Nanobody design against an MmcQ/YjbR family protein

A loop tyrosine stands out in this site on the target, an MmcQ/YjbR family DNA-binding protein from Pseudomonadota: all three binding loops (CDRs) of the starting nanobody meet it. None of these binders has been made or assayed, so structures and outcomes alike are predictions.

Target sequence: MTFDDVRKLTLAWPEVEDGTSYGTSALKVRKKMLARLKEDGDSLVMPGIPADERDMLVASQPKVFYFTDHYKDYPMVLIRLSKTKRATVEPLLRRQWRALASKAAVRAFDHSQKS

Starting nanobody: EVQLVESGGGLVQPGGSLRLSCAASGRTSSLGYMAWYRQAPGKGRELVAGIFHDGYTNYADSVKGRFTISRDNAKNTLYLQMNSLRPEDTAVYYCAAVDPEVLLFGPDDNDDDLYWGQGTLVTVSS

A model of the two together, with the target as the first chain:
Amino acid sequence: MTFDDVRKLTLAWPEVEDGTSYGTSALKVRKKMLARLKEDGDSLVMPGIPADERDMLVASQPKVFYFTDHYKDYPMVLIRLSKTKRATVEPLLRRQWRALASKAAVRAFDHSQKS
Amino acid sequence: EVQLVESGGGLVQPGGSLRLSCAASGRTSSLGYMAWYRQAPGKGRELVAGIFHDGYTNYADSVKGRFTISRDNAKNTLYLQMNSLRPEDTAVYYCAAVDPEVLLFGPDDNDDDLYWGQGTLVTVSS
């Protein structure tokens, strides 16, 4: 998948907006980073991932999940979008969105998903 | 609170060089990211280059290979070495810094969560 796929997926969610972070494209929820495109044009920078969970993700799919020394002390994981699918990325994005969005937005989303 | 003061701007011919400096004062031990932005007349402010405390850097594509950002963490000073200057590099150059509380938020180019200097003018003209 590509960053444009991530944009199309998440911009459909309440309170998600296009922006920038550190000079690259980013998706924001109430001014906070939901995700951003790394400078390589392929990797997604995903916050909200504690170090123990990051280690498990990297161990489970090392071709997809990684981190570098720059990110080691941040609660973040890097995701090679070209090596993965929506089904892997969407649950992590939705969890971060639920943490950042207003309670009203989350309730509205949950209501629309009951079918 | 952090105060940022730029210096080193001026008039230079195409192909010339300038070195900008930004002195940071106040609560500077917590500055995780510092950057140079620029704003040409009638245009928005754009990132030129940024540097994290750990030395990780990022550059706008338009300046890669010509500009070099650096910082001296002991002196709390940010530098921009600008080589091979072009008329399109003409702008007011602003020093910016990110409070550690917003590093994870990844502030936008015009975000109120950045500390900003007053700017230094760089003019590149024949």

Numbering runs sequentially along each chain, without an antibody scheme. Replacements are always in the nanobody, and each candidate is compared with the current lead, initially the starting design.

1. In CDR3, the Gly106 backbone hydrogen-bonds to target Ser21 and Lys28, while Asp109 grazes target Thr20. What follows from Gly106 to Glu with Asp109 to Asn? Result: The candidate ranks worse, and no reliable binding pose emerges. Position 106 may lack room for a side chain, though either replacement could be responsible.

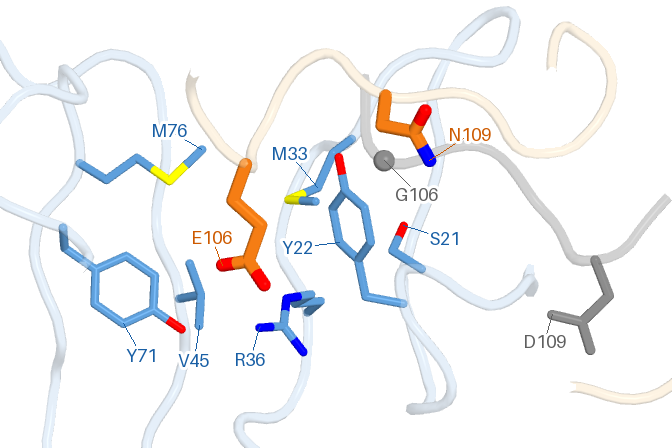
Gly106 to Glu and Asp109 to Asn, overlaid on the earlier pose, with old side chains gray, new ones orange and target residues, including Ser21, Tyr22 and Met33, blue. Dashes in these pictures mark polar contacts in a single prediction; the discussion ignores those that don't recur across predictions.

2. CDR3's Val102 brushes target Tyr22, and Phe105 rests against target Lys32 while pairing backbones with target Met33. How do Val102 to Leu and Phe105 to Trp fare? Result: The modelled interface improves, and both are carried forward. Leu102 remains peripheral, whereas Trp105 keeps the old contacts and reaches target Leu100; nanobody Leu104 loses target Tyr74. The larger ring plausibly buries more nonpolar surface, but its contribution is not isolated.

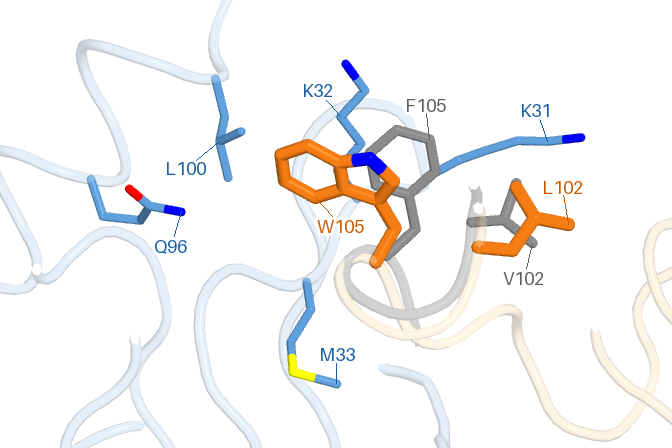
Phe105 to Trp and Val102 to Leu, with target Lys32, Met33 and Leu100.

3. Asn58 in CDR2 hydrogen-bonds to the target's Tyr22 backbone and touches its Glu39; Val98 in CDR3 only skims that tyrosine. What about Asn58 to Met with Val98 to Tyr? Result: This pair ranks far worse and cannot be placed with confidence. Methionine's side chain cannot donate that hydrogen bond, and added bulk at 98 might disturb the loop.

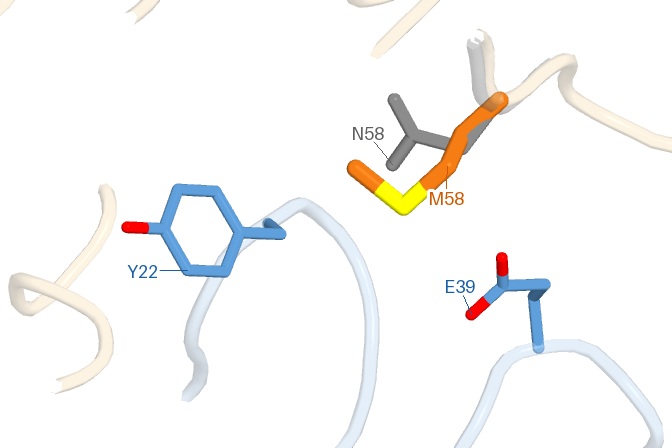
Asn58 to Met, with target Tyr22 and Glu39.

4. Leu104 in CDR3 lies against target Pro75 and Met76. What does Leu104 to Tyr do? Result: The candidate ranks better and becomes the current lead. Tyr104 keeps those partners, adds target Pro47 and Tyr74, and hydrogen-bonds to the target backbone at Gly48 and Pro75. Nearby, nanobody Pro107 and Asp109 gain contacts, though Asp108 loses a hydrogen bond. A ring with a polar tip appears to suit this patch of nonpolar side chains and accessible backbone.

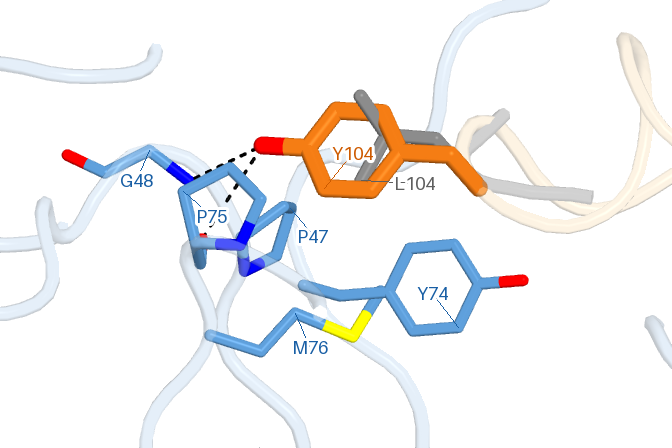
Leu104 to Tyr, with target Pro47, Gly48, Tyr74, Pro75 and Met76.

5. Tyr104 occupies that patch, and Trp105 meets target Lys32, Met33 and Leu100. Where do Tyr104 to Leu and Trp105 to Tyr leave the design? Result: The modelled interface deteriorates. Leu104 touches only target Tyr74 and Met76, Tyr105 retains only target Lys32, and nanobody Pro107 and Asp109 lose contacts too. Undoing the previous gain probably accounts for some of the decline.

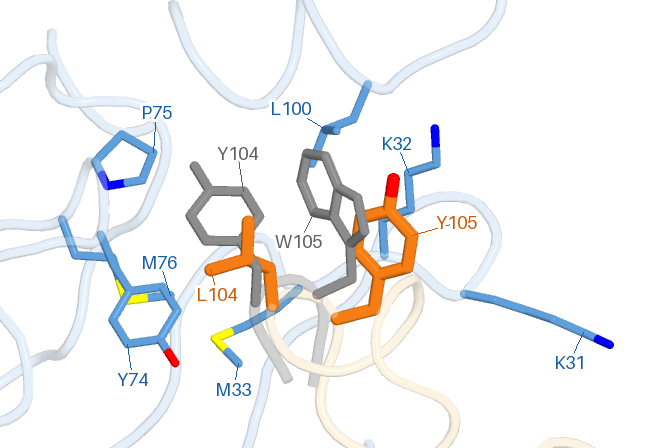
Tyr104 to Leu and Trp105 to Tyr, with target Lys32, Met33, Tyr74, Met76 and Leu100.

6. Ser29 in CDR1 has no consistent contact with the target. Does Ser29 to Phe change the ranking? Result: It is essentially unchanged, and the current lead stays. Phenylalanine finds no lasting partner either, which may be why.

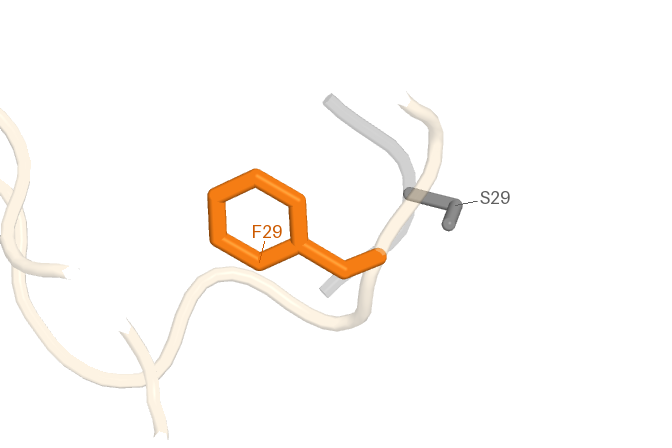
Ser29 to Phe, with no target residue near enough to draw.

7. Tyr33 in CDR1 sits against target Tyr22, while Asn110 in CDR3 just reaches target Thr20. How does Tyr33 to Ile with Asn110 to Gln compare? Result: It ranks far worse, without a dependable pose. Loss of aromatic packing is a reasonable suspect, although the accompanying replacement cannot be excluded.

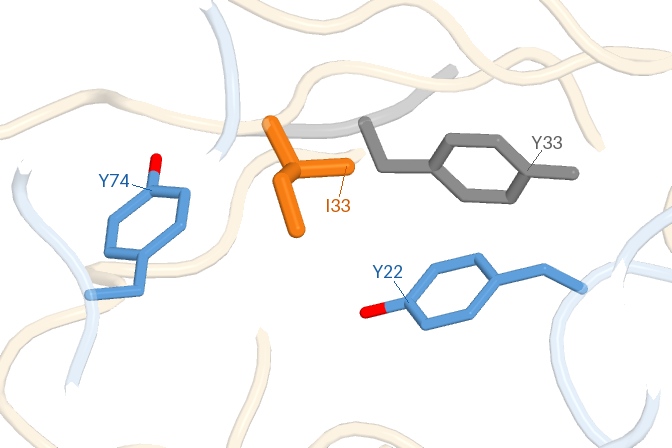
Tyr33 to Ile, with target Tyr22 and Tyr74.

8. Within CDR3, Trp105 contacts target Lys32, Met33 and Leu100, and Pro107 contacts target Ser21 and Tyr22. What comes of Trp105 to Phe plus Pro107 to Met? Result: The candidate ranks worse. Met107 adds a backbone hydrogen bond to target Lys28. Phe105 keeps its backbone pairing but shifts onto target Pro47 and Pro75, while nanobody Tyr104 loses its Pro47 contact and its hydrogen bonds. The neighbouring rings may be competing for one patch.

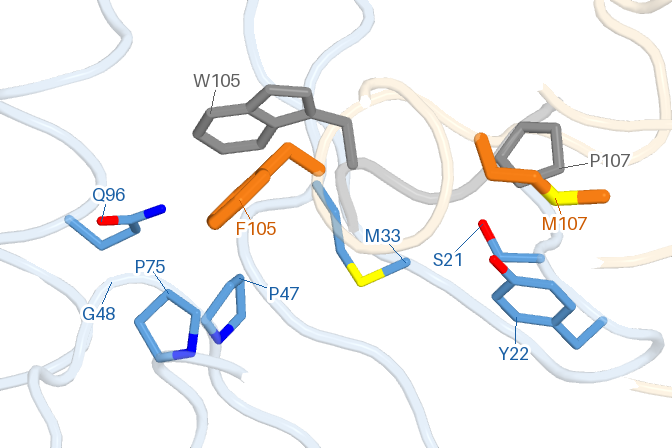
Trp105 to Phe and Pro107 to Met, with target Ser21, Tyr22, Met33, Pro47 and Pro75.

9. In CDR3, Gly106 bonds through its backbone to target Ser21 and Lys28, and Asp109 now hydrogen-bonds to target Thr20 and the backbone of target Tyr22 and Gly23. What happens with Gly106 to Leu and Asp109 to Met? Result: The design ranks far worse, and its placement is uncertain. Leucine may crowd the turn, and methionine is unlikely to sustain aspartate's polar network.

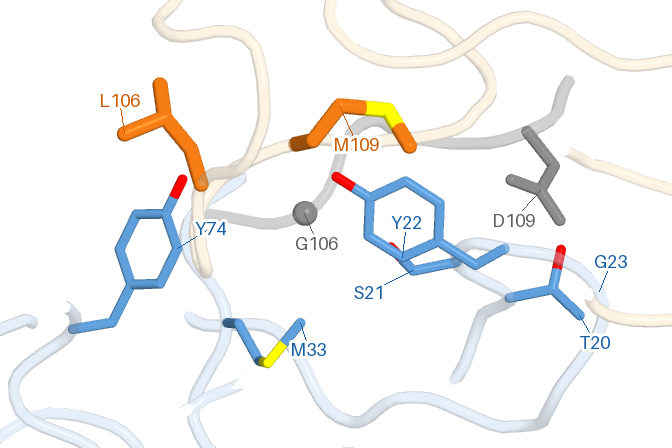
Gly106 to Leu and Asp109 to Met, overlaid on the earlier pose beside target Thr20 through Gly23.

10. Tyr33 in CDR1 touches target Tyr22; Tyr56 in CDR2 hydrogen-bonds to target Glu39 and leans on target His70. How do Tyr33 to Arg and Tyr56 to Val rank? Result: Far worse, with no convincing pose. Both rings disappear, and valine has no hydroxyl to offer the glutamate, so either loss could matter.

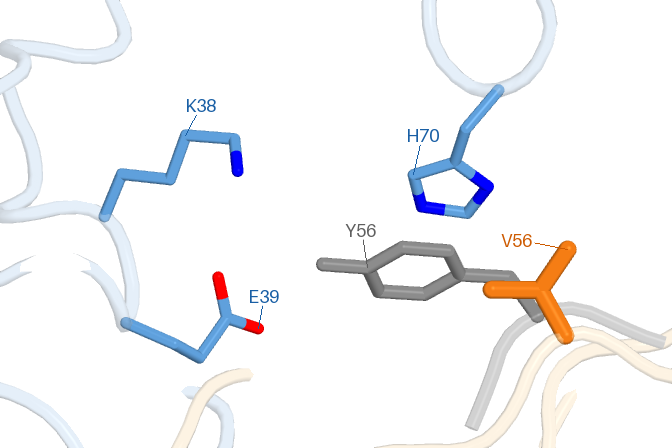
Tyr56 to Val, overlaid on the earlier pose beside target Lys38, Glu39 and His70.

11. Pro100 in CDR3 makes no persistent target contact. What is the effect of Pro100 to Phe? Result: The candidate ranks far worse and has no well-defined pose. Direct contacts do not explain this; altered loop shape in this particular sequence is one possibility.

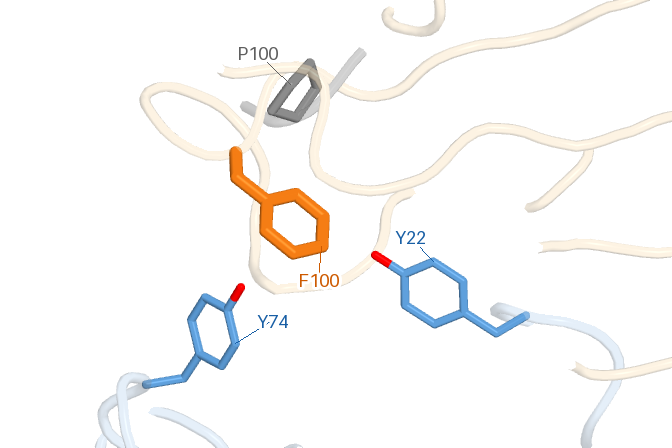
Pro100 to Phe, with target Tyr22 and Tyr74.

12. CDR2's Tyr56 engages target Glu39 and His70, and CDR3's Tyr104 fills the patch around target Pro47 and Pro75. What do Tyr56 to His and Tyr104 to Arg bring? Result: Together they rank far worse, leaving the binding arrangement unresolved. Histidine may be too short to reach the glutamate, and arginine would bring charge to a largely nonpolar surface.

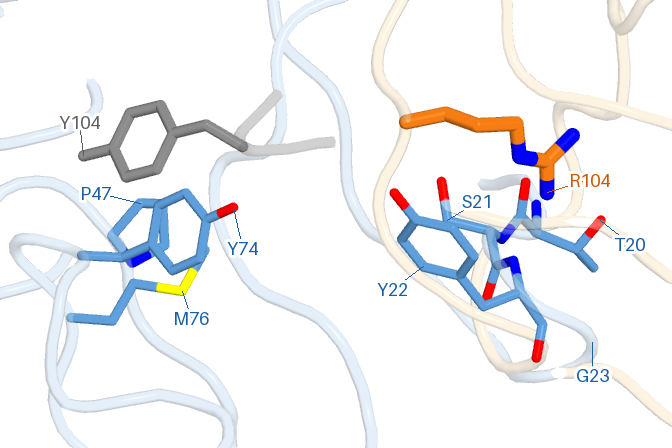
Tyr104 to Arg, overlaid on the earlier pose with target Tyr22, Pro47, Tyr74 and Met76.

13. Pro107 and Asp109 of CDR3 lie along the target loop from Thr20 through Gly23. How does the design respond to Pro107 to Arg and Asp109 to Ser? Result: It ranks far worse, and no trustworthy pose is found. Removing proline may loosen CDR3, while serine probably cannot span all of aspartate's hydrogen bonds.

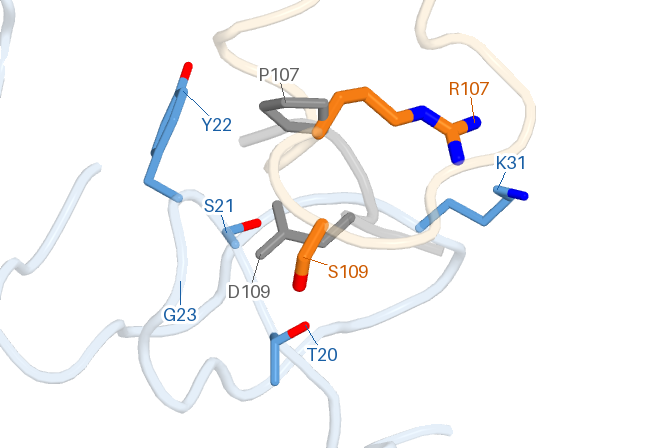
Pro107 to Arg and Asp109 to Ser, overlaid on the earlier pose with target Thr20 through Gly23 and Lys31.

14. Neither Ser29 in CDR1 nor Pro100 in CDR3 touches the target consistently. What happens when Ser29 to Phe joins Pro100 to Phe? Result: The combination ranks better, and both enter the current lead. Neither ring makes a stable target contact, and nanobody Tyr104 loses its hydrogen bond to target Pro75, so contacts do not explain the gain. Separately, one replacement is neutral and the other strongly unfavorable, suggesting a joint effect, perhaps on loop conformation.

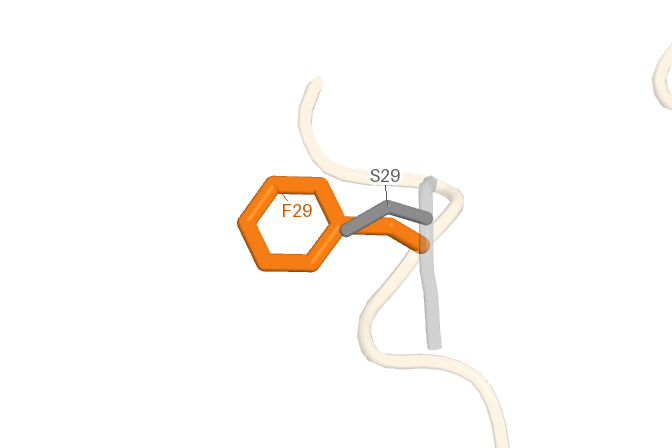
Ser29 to Phe, with no target residue within drawing distance.

15. Asn58 in CDR2 meets the target's Tyr22 backbone and Glu39, while Trp105 in CDR3 meets its Lys32, Met33 and Leu100. How do Asn58 to Leu and Trp105 to Val perform? Result: The modelled interface deteriorates sharply. Leu58 touches the same residues without the hydrogen bond, and Val105 keeps only the backbone pairing with target Met33. Lost polar bonding and reduced packing may both contribute.

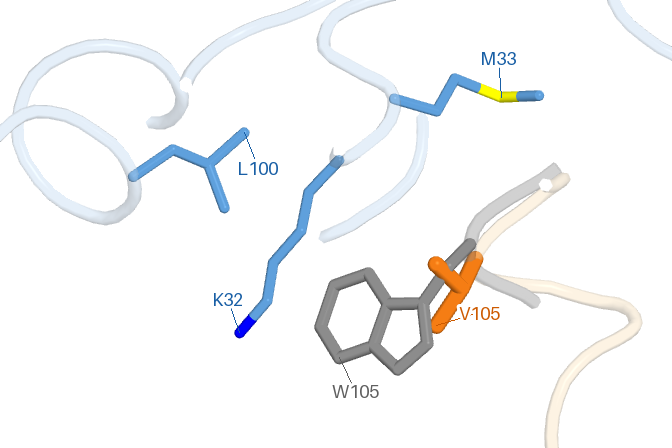
Trp105 to Val, with target Lys32, Met33 and Leu100.

The best design overall is candidate 14, carrying Ser29 to Phe, Pro100 to Phe, Val102 to Leu, Leu104 to Tyr and Phe105 to Trp. It ranks far better than the start, with moderate confidence in its predicted interface.

Final nanobody: EVQLVESGGGLVQPGGSLRLSCAASGRTFSLGYMAWYRQAPGKGRELVAGIFHDGYTNYADSVKGRFTISRDNAKNTLYLQMNSLRPEDTAVYYCAAVDFELLYWGPDDNDDDLYWGQGTLVTVSS

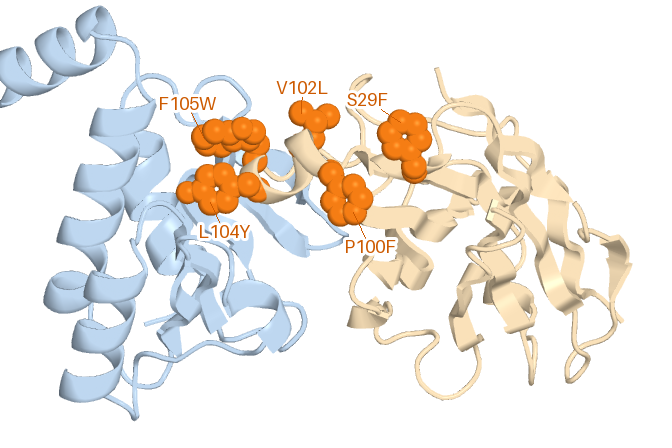
The whole final complex, with the target pale blue, the nanobody pale orange and side chains that differ from the start as orange spheres.

The predictions favor a binder that surrounds target Tyr22, with aromatic Tyr33 and Phe52, nonpolar Leu103 and hydrogen-bonding Asn58. Along the same target loop, they favor a small Gly106, a rigid Pro107 and a polar network from Asp109, with Asp108 forming a salt bridge to target Lys28. Nanobody Asp54 and Tyr56 supply hydrogen bonds to target His70 and Glu39, respectively. These preferences are inferred from contacts and paired replacements.

The clearest individual preference is tyrosine over leucine at 104, combining packing with a hydrogen bond to the target backbone. Tryptophan at 105 also appears favored, being the only residue tried there that reaches target Leu100. Phenylalanine at 100 is favored only alongside phenylalanine at 29. The predictions argue against combinations that add bulk at 106, shrink 105, put positive charge at 104, remove the tyrosines at 33 and 56, or give up the hydrogen-bonding side chains of Asn58 and Asp109.